Tuning a nanobody against a VapC45 PIN-like domain

The target is a VapC45 PIN-like domain-containing protein from Sphaerotilaceae, and the sequence used here may be just one domain of it.

Target sequence: MKVMFDNNLSETIARAISVLSEEKDLAERVVHLQEVFPAHMADTAWMDGLGAQGSCWVVITRDQLSKRAGEERKAIRRNGLIAYVLDNQWASQTFWPMASRLVDWWPLIVQHARTARAGVYRVPWKMGTARQLTSC

The binder is a nanobody (VHH) of 113 residues.

Starting design: QVQLQESGGGLVQPGGSLRLSCAASGTVVLSDMMGWYRQAPGKERELVASIINSGVTFYAESVEGRFTISRDNVKNTLYLQMNSLKPEDTAMYYCRDILLDSWGQGTQVTVSS

The two are predicted to dock like this:
């Protein structure tokens, strides 16, 4: 599987996850949106770009994907994408806590993505004892 | 062995044009996700254009309408046509295979009167 980190996430965190993921054989390739698409591009446009490439793409974002009457969610489904949305509690975190928690979640996200259907899933800030990812 | 090799850079006057080429050496086939990047002295490397498969293209705002990325799968070659060149386009230009994370050595483009 290949992973795309959205613009609202640190390129530095994406690179760190990339190294950890490749070293542990969790993902084939991890890229940040700015490496492939210009920053001004609409979300549905780069999602259609990933669909045209044809790989199994996982998307990591802090965007709740509720803009434009669900146009992003439609683009995710029509392109076969699996999106993980960091819930609103992630937005109040500083860099280091956010990076640490994302590393903690990362193996679980990848494991879930291997059997997940195309769609949108929420990653809660709090991991809880069950450490579960839910469709949203 | 160099996997990607850029060519076609040089010195040109403002308003001029250049065509950059990027060829893979040996048996390496260009992947479905390729890009051109540039780095001016004292600045960070930036995305100029990208191409997905043989026809889905994206451009940095600063070059849109002036530059055209394309590929020839028969020749296994990536191109960047640069028109209406400006002094701010002066940079080292790099080809990258984004899926393989392979870089070329770069070709210098200098735009000056």
């Amino acid at each position: 599987m290949k992973v795309m980190f959205d613009n609202n996430l640190s390129e530095t965190i994406a690179r760190a996850i990339s190294v950890l993921s490749e070293e542990k054989d969790l993902a084939e390739r991890v890229v940040h949106l700015q490496e492939v698409f210009p920053a001004h591009m609409a979300d549905t446009a780069w999602m259609d770009g990933l669909g045209a490439q044809g790989s199994c793409w996982v998307v990591i974002t802090r965007d709740q994907l509720s803009k434009r009457a669900g146009e992003e969610r439609k683009a995710i489904r029509r392109n076969g994408l699996i999106a993980y949305v960091l819930d609103n509690q992630w937005a109040s975190q500083t860099f280091w806590p956010m990076a640490s928690r994302l590393v903690d979640w990362w193996p679980l996200i990848v494991q879930h993505a291997r059997t997940a259907r195309a769609g949108v899933y929420r990653v809660p800030w709090k991991m809880g004892t069950a450490r579960q990812l839910t469709s949203c | 062995q160099v996997q990607l090799q850029e060519s076609g850079g040089g010195l040109v006057q403002p308003g001029g044009s250049l065509r950059l080429s990027c060829a893979a050496s040996g048996t390496v086939v260009l992947s479905d996700m390729m890009g051109w990047y540039r780095q001016a002295p004292g600045k960070e490397r930036e995305l100029v254009a990208s191409i997905i498969n043989s026809g889905v293209t994206f451009y940095a705002e600063s070059v849109e309408g002036r530059f055209t990325i394309s590929r020839d799968n028969v020749k296994n070659t990536l191109y960047l046509q640069m028109n209406s060149l400006k002094p701010e386009d002066t940079a080292m230009y790099y080809c990258r295979d984004i899926l393989l994370d392979s870089w070329g050595q770069g070709t210098q483009v200098t735009v000056s009167s």

The site on the target spans helix residues Q34, E35, V36, G49, L50, A52 and Q53, strand residues K2, R29, V31 and W57, and loop residues F37, P38 and M41. Numbering runs sequentially along each chain and follows no antibody scheme. Every structure and verdict here comes from computation, with no affinity measured. Each candidate is built on the best design so far, the current lead, and compared with it.

1. What does D32Y/F58I do to the starting design? Prediction: it ranks far lower. The binder's D32, in CDR1, only grazes target Q53, while its F58, in CDR2, lies against target F37, P38 and M41. The candidate has no reliable modelled placement, so its new contacts are unknown. The added bulk at 32 or the branched side chain at 58 could be responsible.

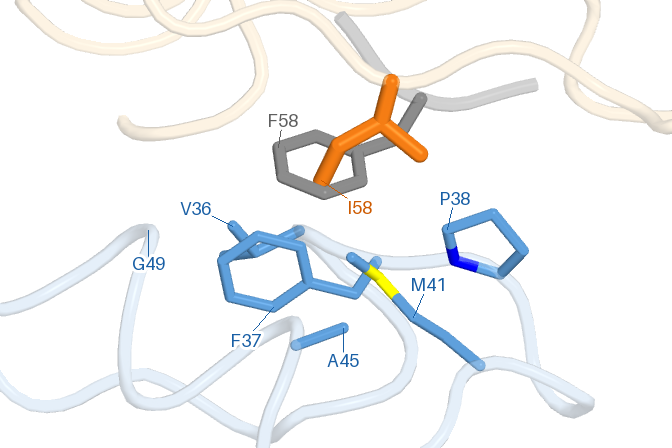
F58I near target F37, P38 and M41, with the old side chain in gray, the new one in orange and target residues in blue. Only one of the repeated predictions is pictured each time, with dashes for its possible hydrogen bonds; only those that persist from model to model count as bonds in the text.

2. How does D32L/S50F/L99Q/D101W fare? Prediction: it is expected to hurt badly. In the current lead, binder S50 hydrogen-bonds to the backbone of target V36, L99 rests on target K2 and W57, and D101 forms a salt bridge with target R29. Phenylalanine cannot supply that hydrogen bond, nor tryptophan that charge. No dependable complex emerges, and the blame cannot be divided among the replacements.

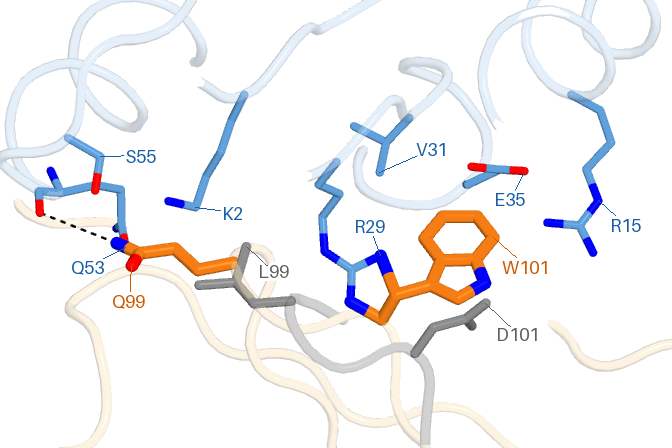
L99Q and D101W with nearby target residues, including K2, R29 and E35.

3. What about I52S/N53K/L99P/D101Y? Prediction: binding is sharply reduced. Binder I52 normally nestles against target F37, G49 and Q53, and binder N53 hydrogen-bonds to the backbone of target A52. This candidate changes both, along with the CDR3 contacts at 99 and 101. Disturbing the two loops together may be why its position on the target is left uncertain.

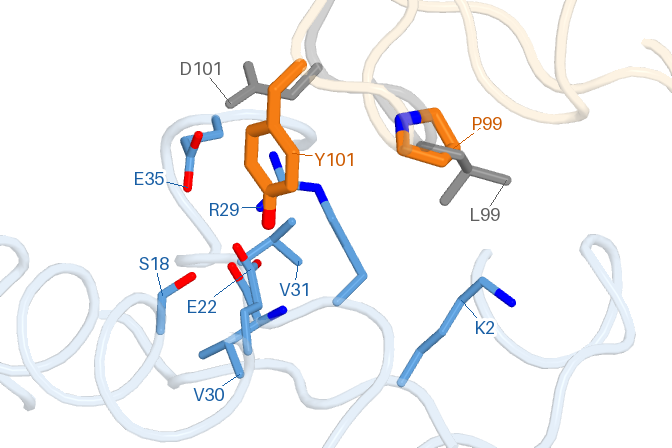
L99P and D101Y, laid onto the earlier design's pose, near target K2, R29 and E35.

4. Can I52P improve on the current lead? Prediction: it ranks lower. Where the binder's isoleucine sits snugly against target F37, G49 and Q53, proline only brushes G49 and Q53 and loses F37. With a single replacement, the inference is more direct: this spot seems to need a nonpolar side chain with enough reach.

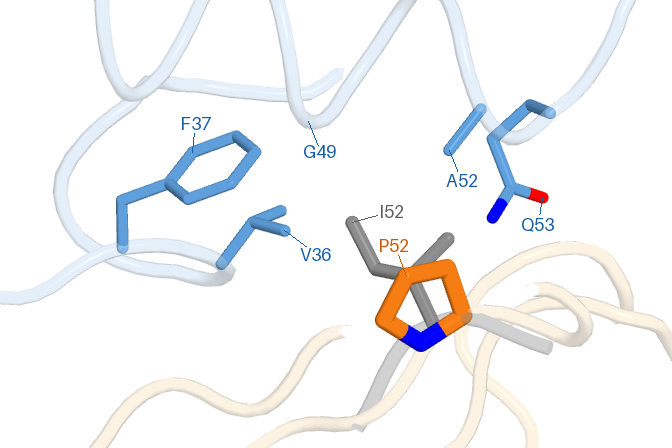
I52P beside target F37, G49 and Q53.

5. What follows from S50A/F58G/R96Q/I98L? Prediction: the set is computed to be strongly unfavorable. Binder R96 forms a salt bridge with target E35, and I98 touches target V36 while its backbone hydrogen-bonds to target R29. The candidate gives up the charge at 96, the hydroxyl at 50 and the whole side chain at 58. Any of these could matter, but there is no trustworthy structure to consult.

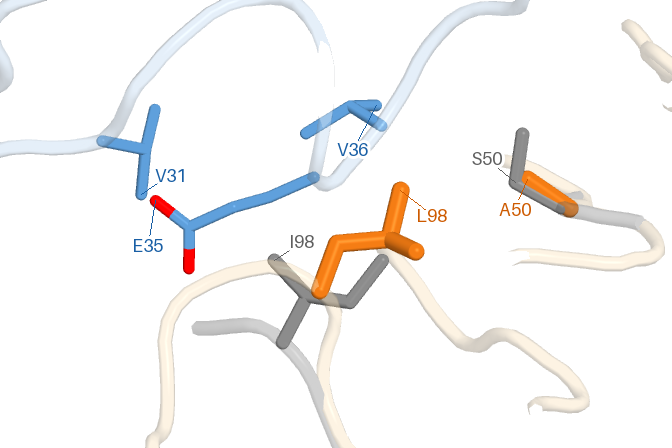
I98L and S50A, laid onto the earlier design's pose, with target V31, E35 and V36.

6. And I52T/D101F? Prediction: the pair is very harmful to modelled binding. Threonine is shorter and more polar than the isoleucine facing target F37, and phenylalanine offers no polar partner to target R29. The model cannot settle on a complex, so both remain possible causes.

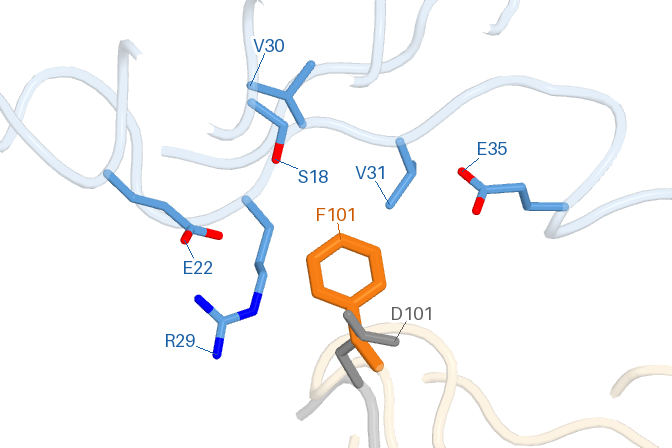
D101F near target R29, V31 and E35.

7. Where does S50L/N53T/F58L/L99I land? Prediction: far below the current lead. The replacements at 58 and 99 stay hydrophobic, but those at 50 and 53 alter the binder residues that hydrogen-bond to the backbone of target V36 and A52. Leucine at 50 may also crowd a space that suits serine. With the docking unresolved, these are only inferences.

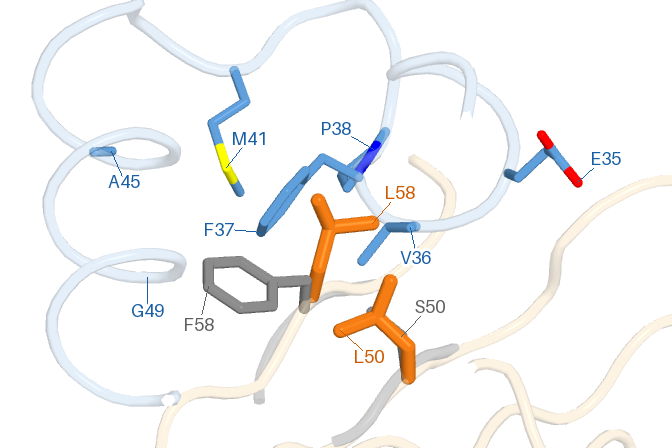
F58L and S50L, laid onto the earlier design's pose, near target V36, F37, P38 and M41.

8. What is the effect of F58M/I98V/L99V/D101Y? Prediction: it is expected to hurt a great deal. Valines shorten the binder side chains that reach target V36 and W57, and tyrosine removes the salt bridge to target R29. No credible binding mode is found. Every candidate with an aromatic residue at 101 has done poorly, though each carries other replacements too.

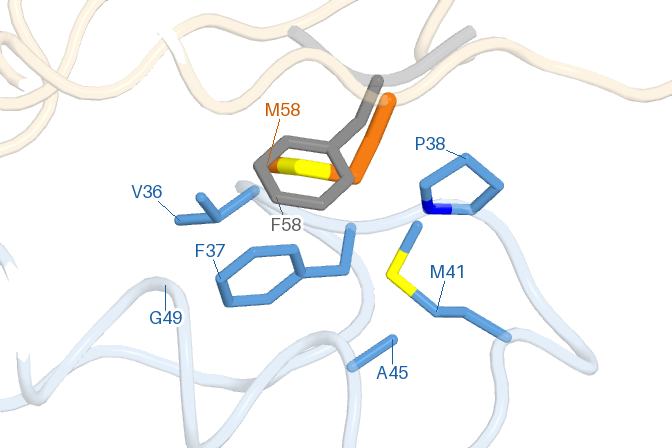
F58M facing target F37, P38 and M41.

9. What does D101P do alone? Prediction: binding is reduced. Proline loses the salt bridge and keeps only a glancing contact with target R29, whose hydrogen bond to the binder backbone moves from I98 to L99. Farther off, binder M33 loses target W57, and binder I52 trades target Q53 for A52. Losing a polar partner for R29, or constraining the backbone, seems to shift the wider interface.

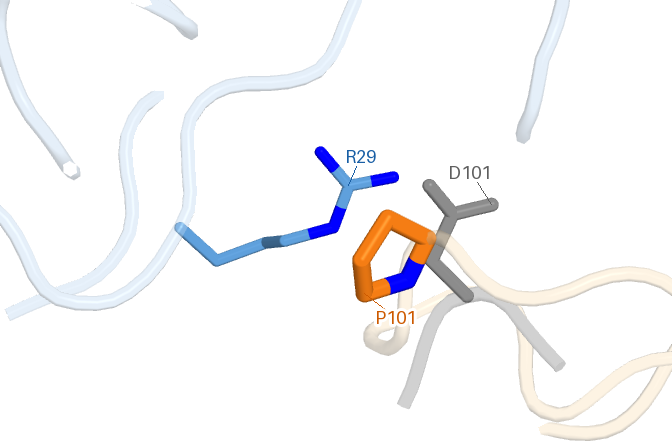
D101P next to target R29.

10. How does M34L/F58N compare? Prediction: binding is essentially unchanged. Binder position 34 makes no lasting target contact with either side chain, and N58 lies against target F37, P38 and M41 just as phenylalanine does. An aromatic ring therefore appears dispensable at 58, at least alongside M34L. The starting design remains the current lead.

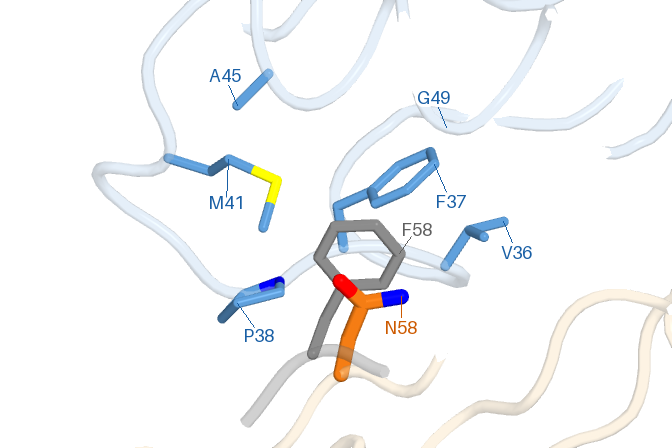
F58N facing target F37, P38 and M41.

11. What happens with R96Y? Prediction: it ranks much lower. The binder's arginine pairs with target E35 but also sits near the like charge of target R29. Tyrosine removes attraction and repulsion together, and the complex can no longer be placed with confidence. The salt bridge may be worth more than the repulsion costs, or the ring may simply fit badly.

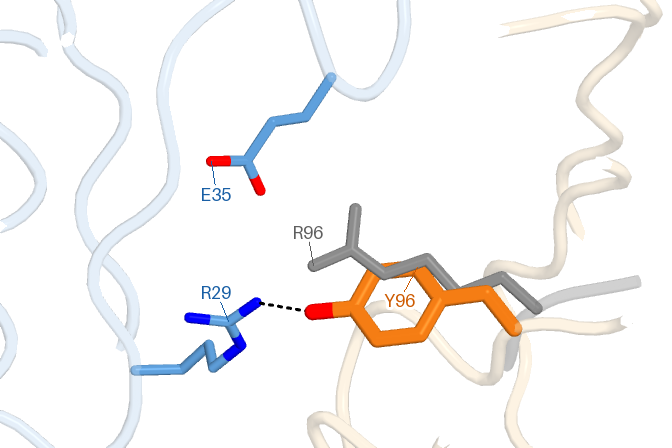
R96Y with target R29 and E35.

12. Does M33Y/S50W/I52Y/L99I suit the site? Prediction: it is computed to be highly unfavorable. Binder M33 fits against target V36, Q53 and W57, and this candidate puts large rings there and at 50 and 52. Crowding is a plausible cause, as is losing the hydrogen bond from S50, but no convincing arrangement emerges to tell them apart.

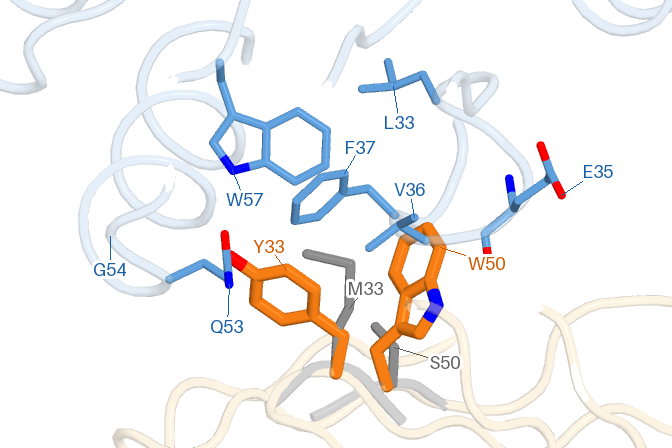
M33Y and S50W, laid onto the earlier design's pose, near target V36, F37, Q53 and W57.

13. What does R96K bring? Prediction: it is expected to help, and it becomes the current lead. Lysine keeps the salt bridge to target E35 and remains near target R29. The only new feature is that binder D101 now lies close to the like-charged target E35, so the contacts do not explain the gain. Set beside R96Y, the result suggests that a positive charge suits position 96.

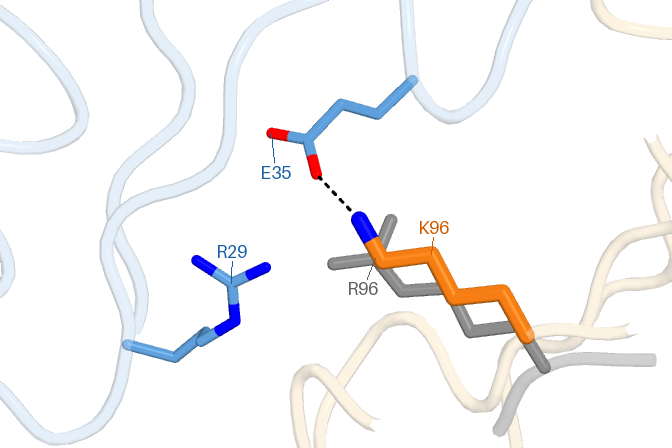
R96K with target R29 and E35.

14. With K96 in place, what does M34A/S54D do? Prediction: it ranks higher, and both replacements carry forward. Neither binder position holds a persistent contact with the target, before or after. An indirect effect on loop shape or overall charge is possible, but the interface shows no cause, and neither replacement can be credited alone.

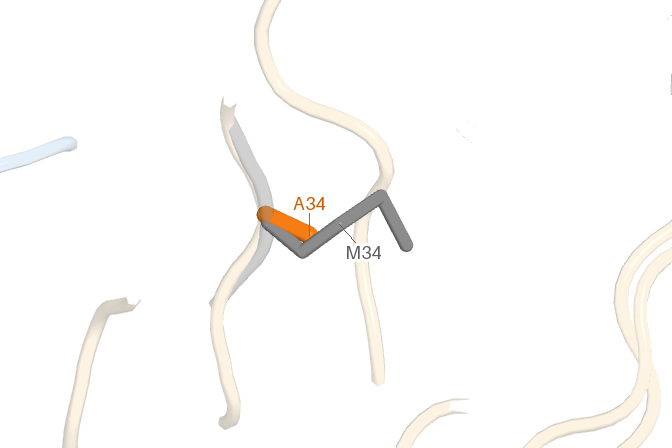
M34A, with no target residue close enough to be drawn.

15. How does G55D/V56N/K96R/D101N fare? Prediction: binding is improved, and the whole set is kept. Binder D55 makes no steady contact, N56 skims target A52 as valine does, and the restored R96 pairs with target E35. Binder N101 swaps the salt bridge to target R29 for a hydrogen bond and no longer places a negative charge near E35, which binder L47 now touches as well. Relief of that repulsion may contribute, though no candidate isolates it.

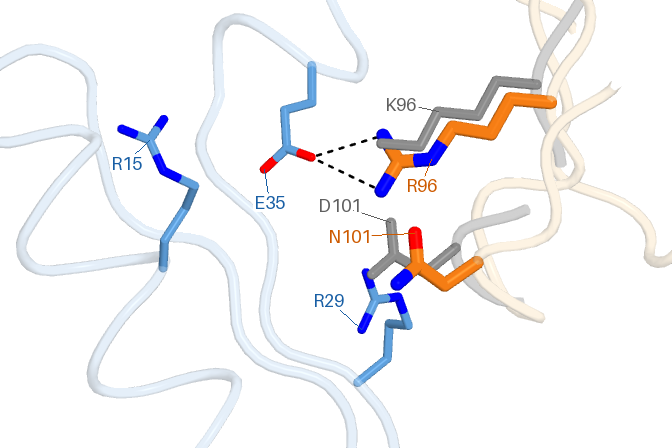
K96R and D101N near target R15, R29 and E35.

That last candidate is the best overall. It differs from the start by M34A/S54D/G55D/V56N/D101N, ranks far higher in predicted binding and has a confidently modelled interface.

Final design: QVQLQESGGGLVQPGGSLRLSCAASGTVVLSDMAGWYRQAPGKERELVASIINDDNTFYAESVEGRFTISRDNVKNTLYLQMNSLKPEDTAMYYCRDILLNSWGQGTQVTVSS

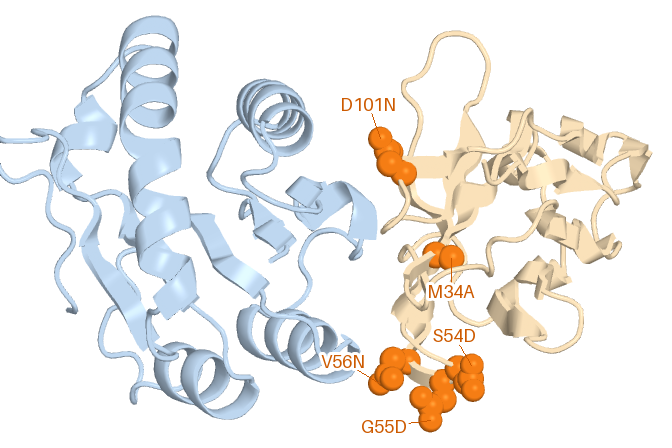
The whole final complex, with the target in pale blue, the binder in pale orange and the side chains that differ from the start as orange spheres.

So what does this target want from a binder? The predictions favor nonpolar cover for target V36, F37, P38 and W57, supplied by binder M33, L47, I52, I98 and L99. Of these, only I52 is tested alone, and it is preferred to proline. Binder position 58 covers target F37, P38 and M41 with either phenylalanine or asparagine. In the final model, binder Y37, S50 and N53 hydrogen-bond to the backbone of target E35, V36 and A52 respectively, and binder D32 hydrogen-bonds to target Q53.

At target R29 and E35, the predictions favor lysine or arginine at binder position 96 to pair with E35, and a small polar residue at 101, asparagine in the best design, to engage R29 alongside the backbone of I98. They argue against proline at 52 or 101 and tyrosine at 96. Large rings at 33, 50, 52 or 101 also look risky, although that evidence comes only from combined replacements. The favored designs keep the nonpolar core intact and vary the polar contacts and the residues around its edge.